# Side-chain preferences of a minibinder against a ferritin/DPS domain-containing protein

The target was a bacterial ferritin/DPS domain-containing protein.

Target sequence: MTRTTELNKLVANLTVLYTKLHSFHWYVTGRSFYTLHEVFENYYNYTTESLDEVAERLLAIGGRPVSTLKGALEIATIKEATEKETTKEMVAAVFHDFELLINDLTHLMGVAEDEGDQGTSDLALGLKTQLEKNVWMLRSYLAD

Starting minibinder sequence: QLYFGMPPDDLFFKTMMAASNASLKLVKKVDKEAAEEEAKTGSEKKKKAIKKEARAKKAAINKAHMAVLGVITEVFKILKALQ

The two are predicted to dock like this:
């Protein structure tokens, strides 16, 4: 795959994830409500910031980021919220979505380096590193 | 079963999130300072050196942050086991 295709897949996935994290932010319940309410908000703020960085990088290298909800859903591999998740299922879903993104970012780093694009590889590494920290936090929650 | 006025799971997440937010702020500061230094020069050699140093600083920050997360995790495992 090309770096432009991988960047656009990221744009689509981050678009879907942004809305999904809002759903979880609104509907989370239970004794961990205040913590997870804040965690999901922290995550969607990082998601939208990351989305803008990825889309602007795609533009900078001559690509065209998907910019409609329908278009994002057609490309994305992250599944939408069901609105029926329990709190533990919300955390598990976000954990798996972050792992999917980490895998995609790892692949993008390889493709970008093969194409001589250090800027895209550096962007992907920064996003991957932050998501790996997030996964580690969520793994600790799910293990208990 | 409260530690610092909150349940252990909530305290754990808040502690981990605070450490991660602090790390992210440091990483963003490195990027901002690198961009400011790059703006002062037209030399591509100097720009490459600035970018390389910034990458090294961010790697060091992330490594330190992962070590801190490891310590926080082990402390909370110990606290949980003492109950």
């Amino acid at each position: 795959m090309t770096r432009t295709t991988e960047l656009n897949k990221l744009v689509a996935n981050l678009t879907v994830l942004y809305t999904k994290l809002h759903s979880f932010h609104w509907y989370v319940t239970g004794r961990s409500f205040y913590t997870l309410h804040e965690v999901f908000e922290n995550y969607y703020n990082y998601t939208t910031e990351s989305l803008d960085e990825v889309a602007e990088r795609l533009l900078a290298i001559g690509g065209r980021p998907v910019s409609t909800l329908k278009g994002a859903l057609e490309i994305a591999t992250i599944k939408e919220a069901t609105e029926k998740e329990t709190t533990k299922e919300m955390v598990a879903a976000v954990f798996h979505d972050f792992e999917l993104l980490i895998n995609d970012l790892t692949h993008l780093m390889g493709v970008a380096e093969d194409e001589g694009d250090q800027g895209t590889s550096d962007l992907a590494l920064g996003l991957k590193t932050q998501l790996e920290k997030n996964v580690w936090m969520l793994r600790s929650y799910l293990a208990d | 079963q409260l530690y610092f006025g909150m349940p252990p799971d909530d305290l754990f997440f808040k502690t981990m999130m605070a450490a991660s937010n602090a790390s992210l702020k440091l990483v963003k500061k490195v990027d901002k300072e690198a961009a400011e230094e790059e703006a002062k020069t037209g030399s591509e050699k100097k720009k490459k050196a600035i970018k390389k140093e910034a990458r090294a600083k961010k790697a060091a920050i992330n490594k330190a942050h992962m070590a801190v997360l490891g310590v926080i995790t082990e402390v909370f495992k110990i606290l949980k086991a003492l109950q």

All effects on binding were estimated from computed structures, and neither the structures nor the effects have been tested by experiment.

## The first helix

The first step put phenylalanine in place of Met16, on the binder's first helix, and predicted binding improved. Methionine had rested against Trp136 and Met137 of the target; the ring kept both and also reached target Lys133. Elsewhere, binder Thr73 gained a hydrogen bond to Trp136, while binder Asn62 stopped packing against Lys133. A broad, flat ring probably covered this patch better than a flexible chain, and the variant became the working design.

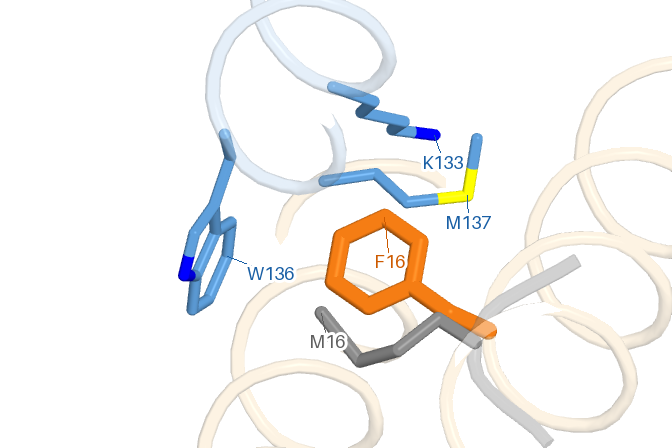
Phenylalanine (orange) in place of binder Met16 (gray), with target Lys133, Trp136 and Met137 in blue. The close-ups each come from a single predicted structure, whose polar contacts are dashed; the text goes by what most predictions agree on, which may be fewer bonds.

Histidine in place of the neighboring Met17 ranked lower and was not kept. Methionine had lain against target Val39 and Asn42, but the variant could not be placed reliably on the target. One possible reading is that a rigid, polar ring was a poor substitute for a pliable nonpolar chain beside the valine.

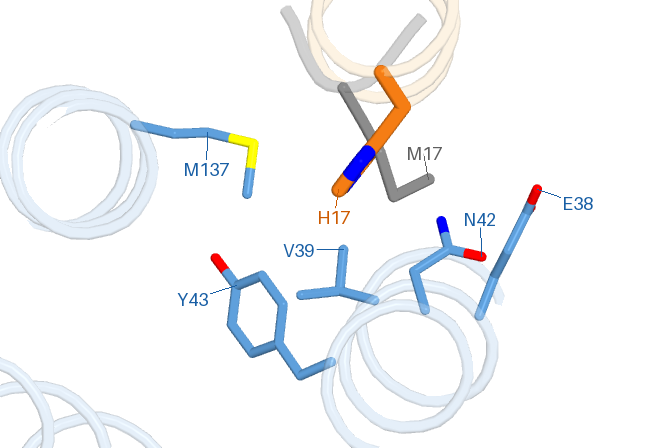
Histidine in place of binder Met17, with target Glu38, Val39, Asn42, Tyr43 and Met137.

Tyrosine in place of Phe13 was strongly disfavored by the calculation, so phenylalanine stayed. Its ring had contacted Thr35, Met137 and Tyr141, bridging two segments of the target. No dependable bound structure emerged for the variant. Because tyrosine differs only by a hydroxyl, the cost of burying a polar group was a plausible cause.

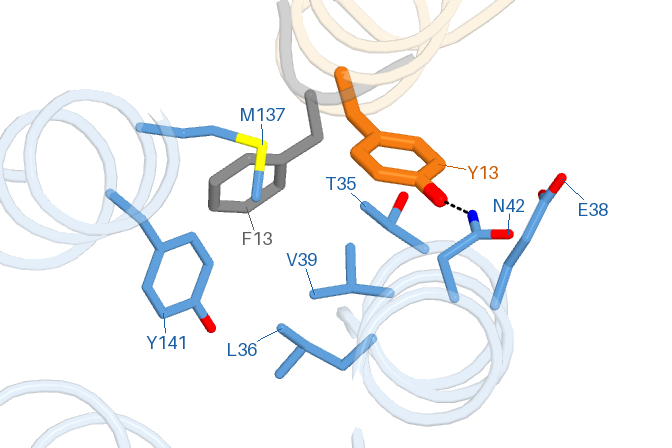
Tyrosine in place of binder Phe13, among target residues including Thr35, Leu36, Val39, Met137 and Tyr141.

With histidine in place of Lys14, predicted binding was essentially unchanged. Lysine had formed a salt bridge with target Glu38, whereas histidine only grazed that residue and target Tyr34. Binder Phe13 exchanged its contact with target Tyr141 for Glu38 and Val39, and binder Met17 reached target Met137. Either the salt bridge mattered little or these shifts offset its loss. The working design retained lysine.

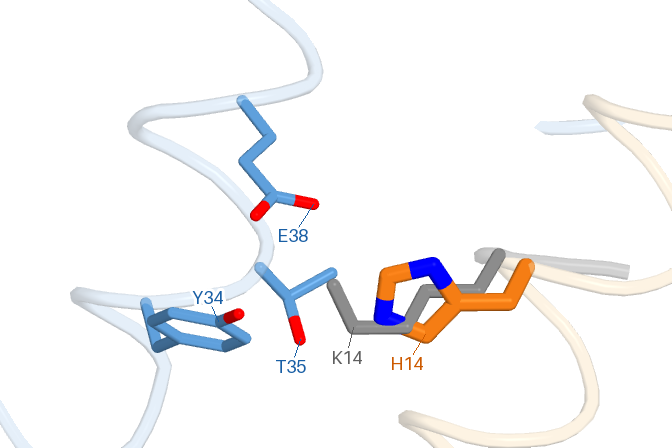
Histidine in place of binder Lys14, beside target Tyr34, Thr35 and Glu38.

Glutamate in place of Phe16 was predicted to be deleterious and was set aside. It still touched target Trp136 and Met137 but no longer reached Lys133, and the hydrogen bond from binder Thr73 to Trp136 disappeared. Despite the nearby lysine, the carboxylate formed no salt bridge, which suggested that this site was better served by a ring than by a complementary charge.

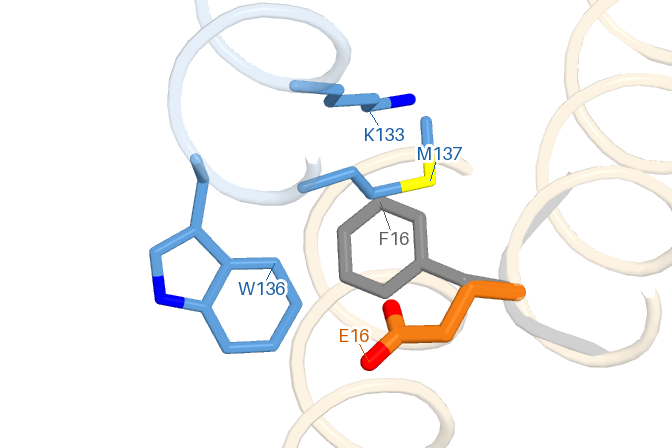
Glutamate in place of binder Phe16, with target Lys133, Trp136 and Met137.

## The surface around target Ser140 and Tyr141

Tyrosine in place of Phe76, on the binder's second helix, greatly improved predicted binding. Phenylalanine had made no consistent contact with the target, whereas tyrosine settled against its Ser140 and Tyr141. Contacts on the first helix changed too: binder Asp9 met Tyr141, binder Phe13 reached target Leu36, and binder Asp10 moved its hydrogen bond from target Thr35 to Ser32. The bond between binder Thr73 and target Trp136 was lost. The longer, polar-tipped ring may have helped to seat this end of the binder, although no hydrogen bond was seen for the hydroxyl itself. Tyr76 joined Phe16 in the working design.

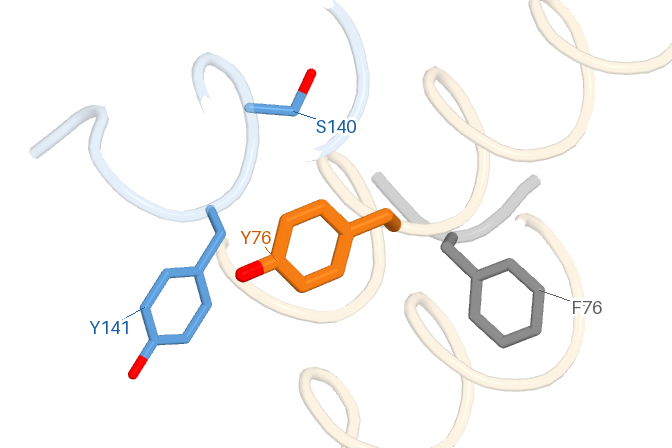
Tyrosine in place of binder Phe76, with target Ser140 and Tyr141.

Valine in place of Phe13 was predicted to be neutral and was not adopted. The smaller side chain held on to target Thr35, Met137 and Tyr141 but gave up Leu36 and Val39. Binder Met17 traded target Tyr43 for Glu38, binder Thr73 regained its bond to target Trp136, and binder Tyr76 parted from Tyr141. Position 13 apparently did not require an aromatic ring.

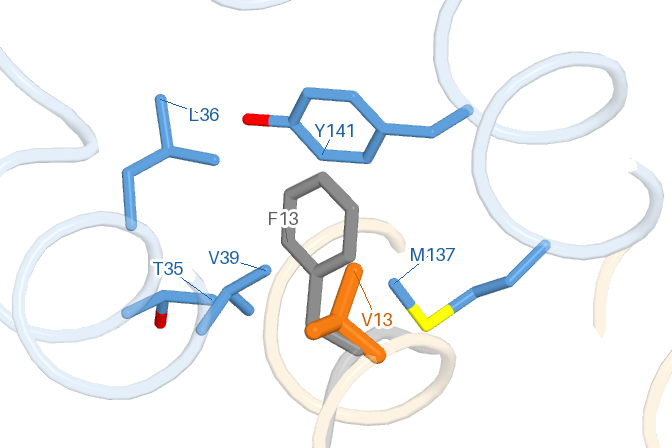
Valine in place of binder Phe13, with target Thr35, Leu36, Val39, Met137 and Tyr141.

The next step, serine in place of Phe12, ranked far lower. Phenylalanine had covered target Met137 and Ser140, and the serine variant yielded no trustworthy arrangement of the complex. A small polar residue would be expected to leave much of that surface uncovered, though the modeling could not confirm this. Phe12 was retained.

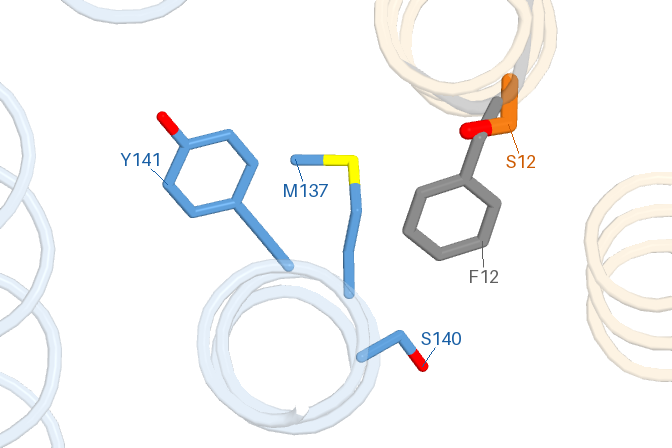
Serine in place of binder Phe12, near target Met137, Ser140 and Tyr141.

Arginine in place of Tyr76 sharply reduced predicted binding, and tyrosine remained. Arginine kept contact with target Ser140, hydrogen-bonded to its backbone and formed a salt bridge with target Asp144, but it lost Tyr141. The contacts that had arrived with tyrosine also vanished: binder Asp9 with Tyr141, binder Asp10 with target Ser32, and binder Phe13 with target Leu36. The new polar interactions, which must compete with water, seemed unable to replace the fit provided by tyrosine.

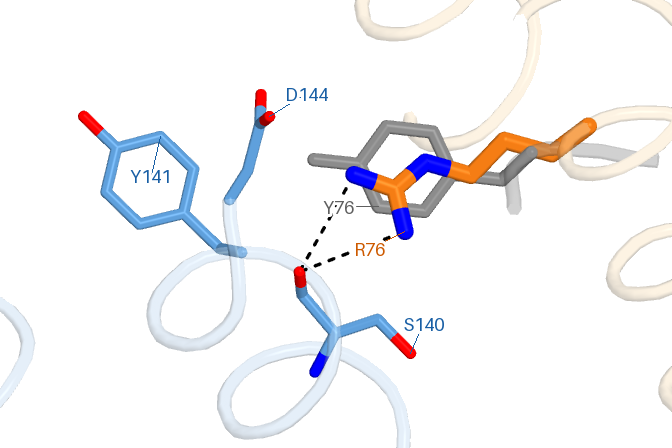
Arginine in place of binder Tyr76, with target Ser140, Tyr141 and Asp144.

## The second helix opposite target Asp122 and Trp136

Lysine in place of Arg55 left predicted binding about where it had been. Arginine had both leaned on target Asp122 and formed a salt bridge with it; lysine preserved only the bridge, while binder Asp10 gained a hydrogen bond to target Thr35. Either positive side chain appeared adequate here, and the working design kept arginine.

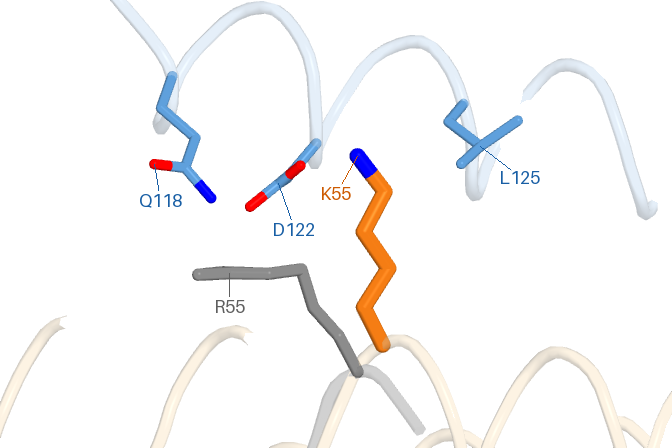
Lysine in place of binder Arg55, with target Gln118, Asp122 and Leu125.

Valine in place of Leu69 underperformed in silico and was discarded. Leucine had spanned target Lys133 and Trp136, but valine reached only the tryptophan. Binder Met66 also lost Lys133, binder Tyr76 lost target Ser140, and binder Ser20 lost its hydrogen bond to target Gln130, although binder Asp10 gained one to target Thr35. Valine's shorter reach, and perhaps its lower preference for helices, may have loosened the surrounding interface.

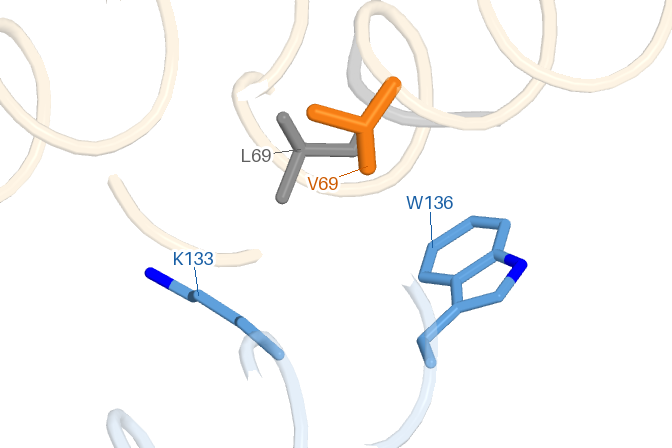
Valine in place of binder Leu69, beside target Lys133 and Trp136.

## The surface around target Thr35

Threonine in place of Lys14 ranked about level with the working design, which was left as it was. The salt bridge to target Glu38 gave way to a glancing contact with target Thr35, to which binder Asp10 gained a hydrogen bond. As with histidine, the charge pair appeared dispensable.

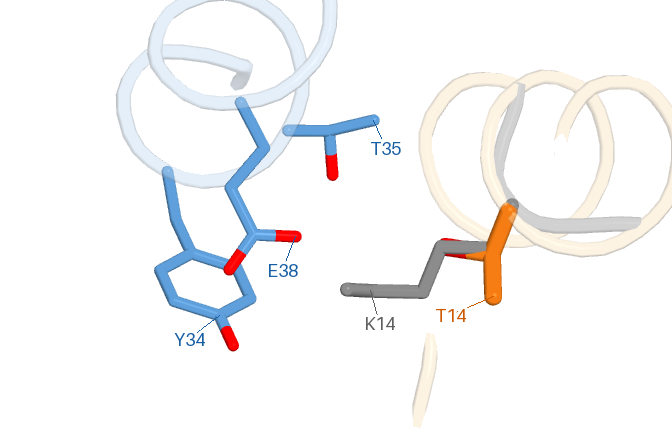
Threonine in place of binder Lys14, with target Tyr34, Thr35 and Glu38.

Tyrosine in place of Phe13, now in a design carrying Tyr76, was again strongly disfavored by the calculation. The new ring touched target Thr35, Met137 and Tyr141 but lost Leu36 and Val39. Binder Tyr76 came away from both Ser140 and Tyr141 of the target, and binder Asp10 lost its bond to target Ser32. Valine had given up Leu36 and Val39 without penalty, so the likelier explanation was that the hydroxyl fitted poorly and disturbed neighboring contacts. The edit was not carried forward.

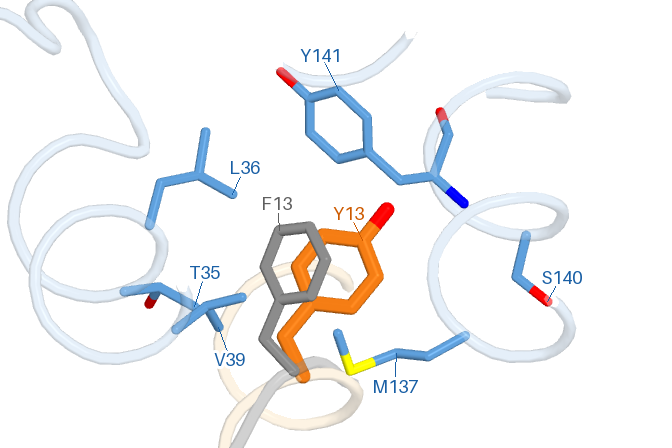
Tyrosine in place of binder Phe13, with target Thr35, Leu36, Val39, Met137, Ser140 and Tyr141.

Leucine in place of Phe13 was predicted to be beneficial and entered the working design. It maintained contact with target Thr35, Leu36, Met137 and Tyr141, releasing only Val39. Binder Asp10 added a hydrogen bond to Thr35, and binder Met17 shifted from target Tyr43 and Met137 to Glu38. Since leucine touched nothing new, its advantage probably lay in shape: it reached further than valine and may have been easier to accommodate than a rigid ring.

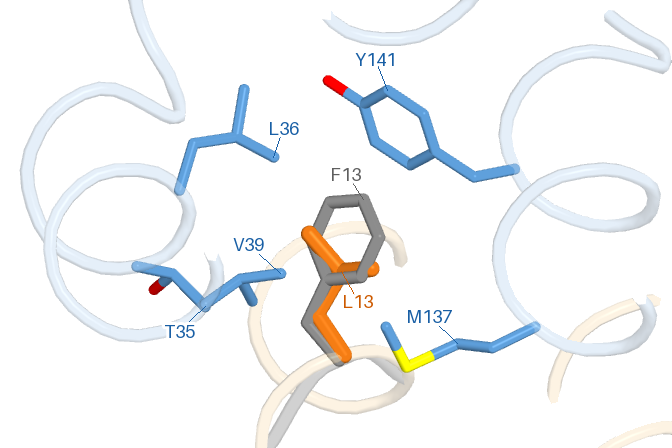
Leucine in place of binder Phe13, with target Thr35, Leu36, Val39, Met137 and Tyr141.

## Polar contacts near target Lys133 and Glu38

Glutamine in place of Asn62, on the second helix, made no appreciable difference to predicted binding. Both amides hydrogen-bonded to target Lys133, and the longer glutamine also rested on target Thr129. The extra contact brought no evident benefit, and asparagine stayed.

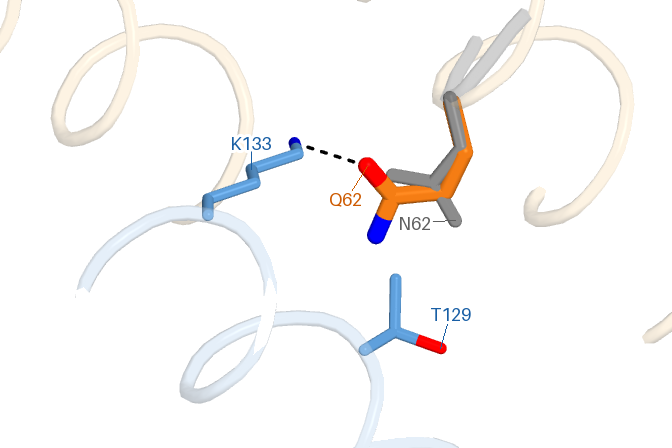
Glutamine in place of binder Asn62, with target Thr129 and Lys133.

The calculation neither favored nor disfavored glutamine in place of Lys14. Glutamine lay against target Thr35 and hydrogen-bonded to it, while the salt bridge with target Glu38 was lost. Lysine was kept, but the similar ranking of such different side chains suggested a tolerant position.

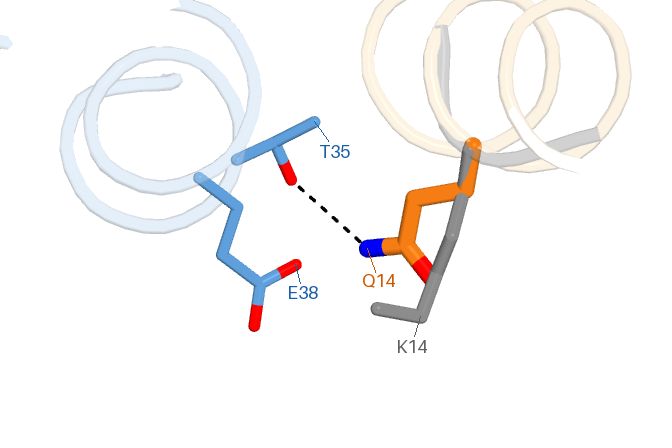
Glutamine in place of binder Lys14, with target Thr35 and Glu38.

## The target helix from Lys133 to Tyr141

Leucine in place of Tyr76 ranked far below the working design and was dropped. Tyrosine had sat against target Ser140, which leucine scarcely reached, and a regained hydrogen bond between binder Thr73 and target Trp136 did not compensate. Taken with phenylalanine and arginine, this result implied that the site favored a ring and a polar tip together.

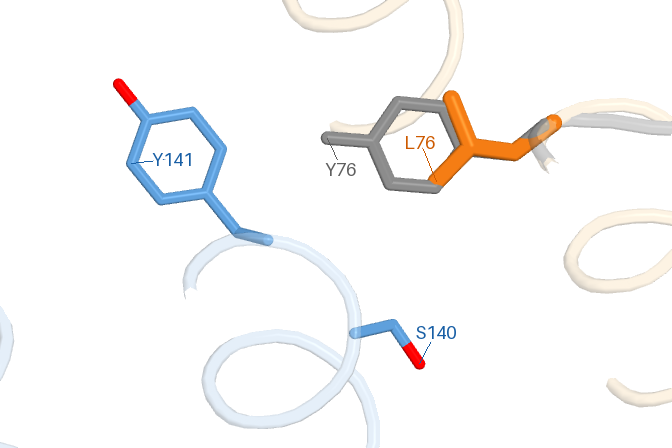
Leucine in place of binder Tyr76, near target Ser140 and Tyr141.

Leucine in place of Phe16 underperformed by a wide margin in silico, so phenylalanine was retained. Like methionine and glutamate, leucine contacted target Trp136 and Met137 but missed Lys133. Binder Phe12, Leu13 and Tyr76 lost their respective contacts with target Met137, Leu36 and Ser140, while binder Asn62 gained target Thr129. Target Asp144 formed a salt bridge with binder Lys80 but also lay close to the like charge of binder Asp9. Hydrophobicity alone seemed insufficient at position 16, where the ring may also have supported the packing of its neighbors.

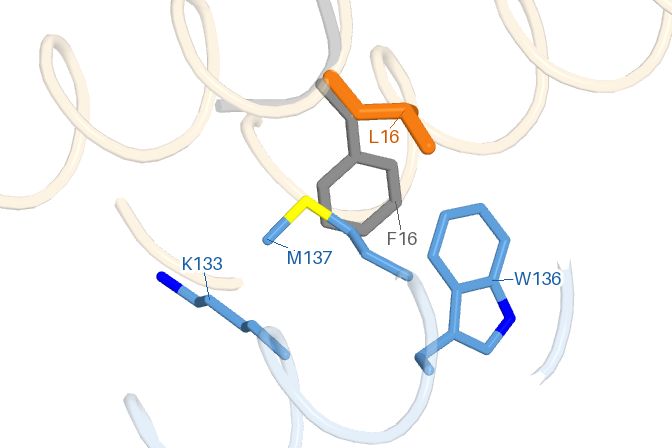
Leucine in place of binder Phe16, with target Lys133, Trp136 and Met137.

## The interface as a whole

The best design carried phenylalanine in place of Met16, tyrosine in place of Phe76 and leucine in place of Phe13. It ranked far higher than the starting design, and its interface was predicted with confidence.

Final minibinder sequence: QLYFGMPPDDLFLKTFMAASNASLKLVKKVDKEAAEEEAKTGSEKKKKAIKKEARAKKAAINKAHMAVLGVITEVYKILKALQ

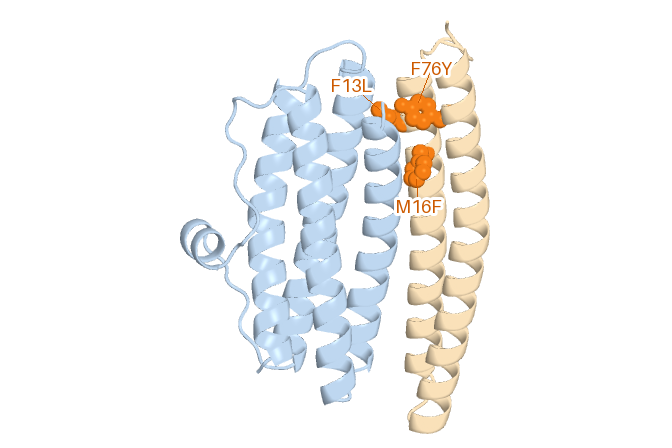
The final complex, with the target in pale blue, the binder in pale orange and the side chains that differ from the start as orange spheres.

The predictions favored a binder that covered the target helix from Lys133 to Tyr141, and the adjoining surface at Thr35 and Leu36, with closely fitted, largely nonpolar side chains. On the binder's first helix, this meant phenylalanine at positions 12 and 16, leucine at 13, and methionine rather than histidine at 17. On the second, it meant the reach of leucine at 69 and the hydroxyl-bearing ring of tyrosine at 76.

The polar binder positions that were varied allowed more freedom: 14 accepted several polar residues, 55 either lysine or arginine, and 62 either amide. Other modeled pairings, such as binder Lys28 with target Glu49 and Glu53, were never probed by an edit. The calculations argued against tyrosine at binder position 13, serine at 12, valine at 69, and the loss of the ring at 16 or 76, even when the replacement was hydrophobic or offered a new salt bridge.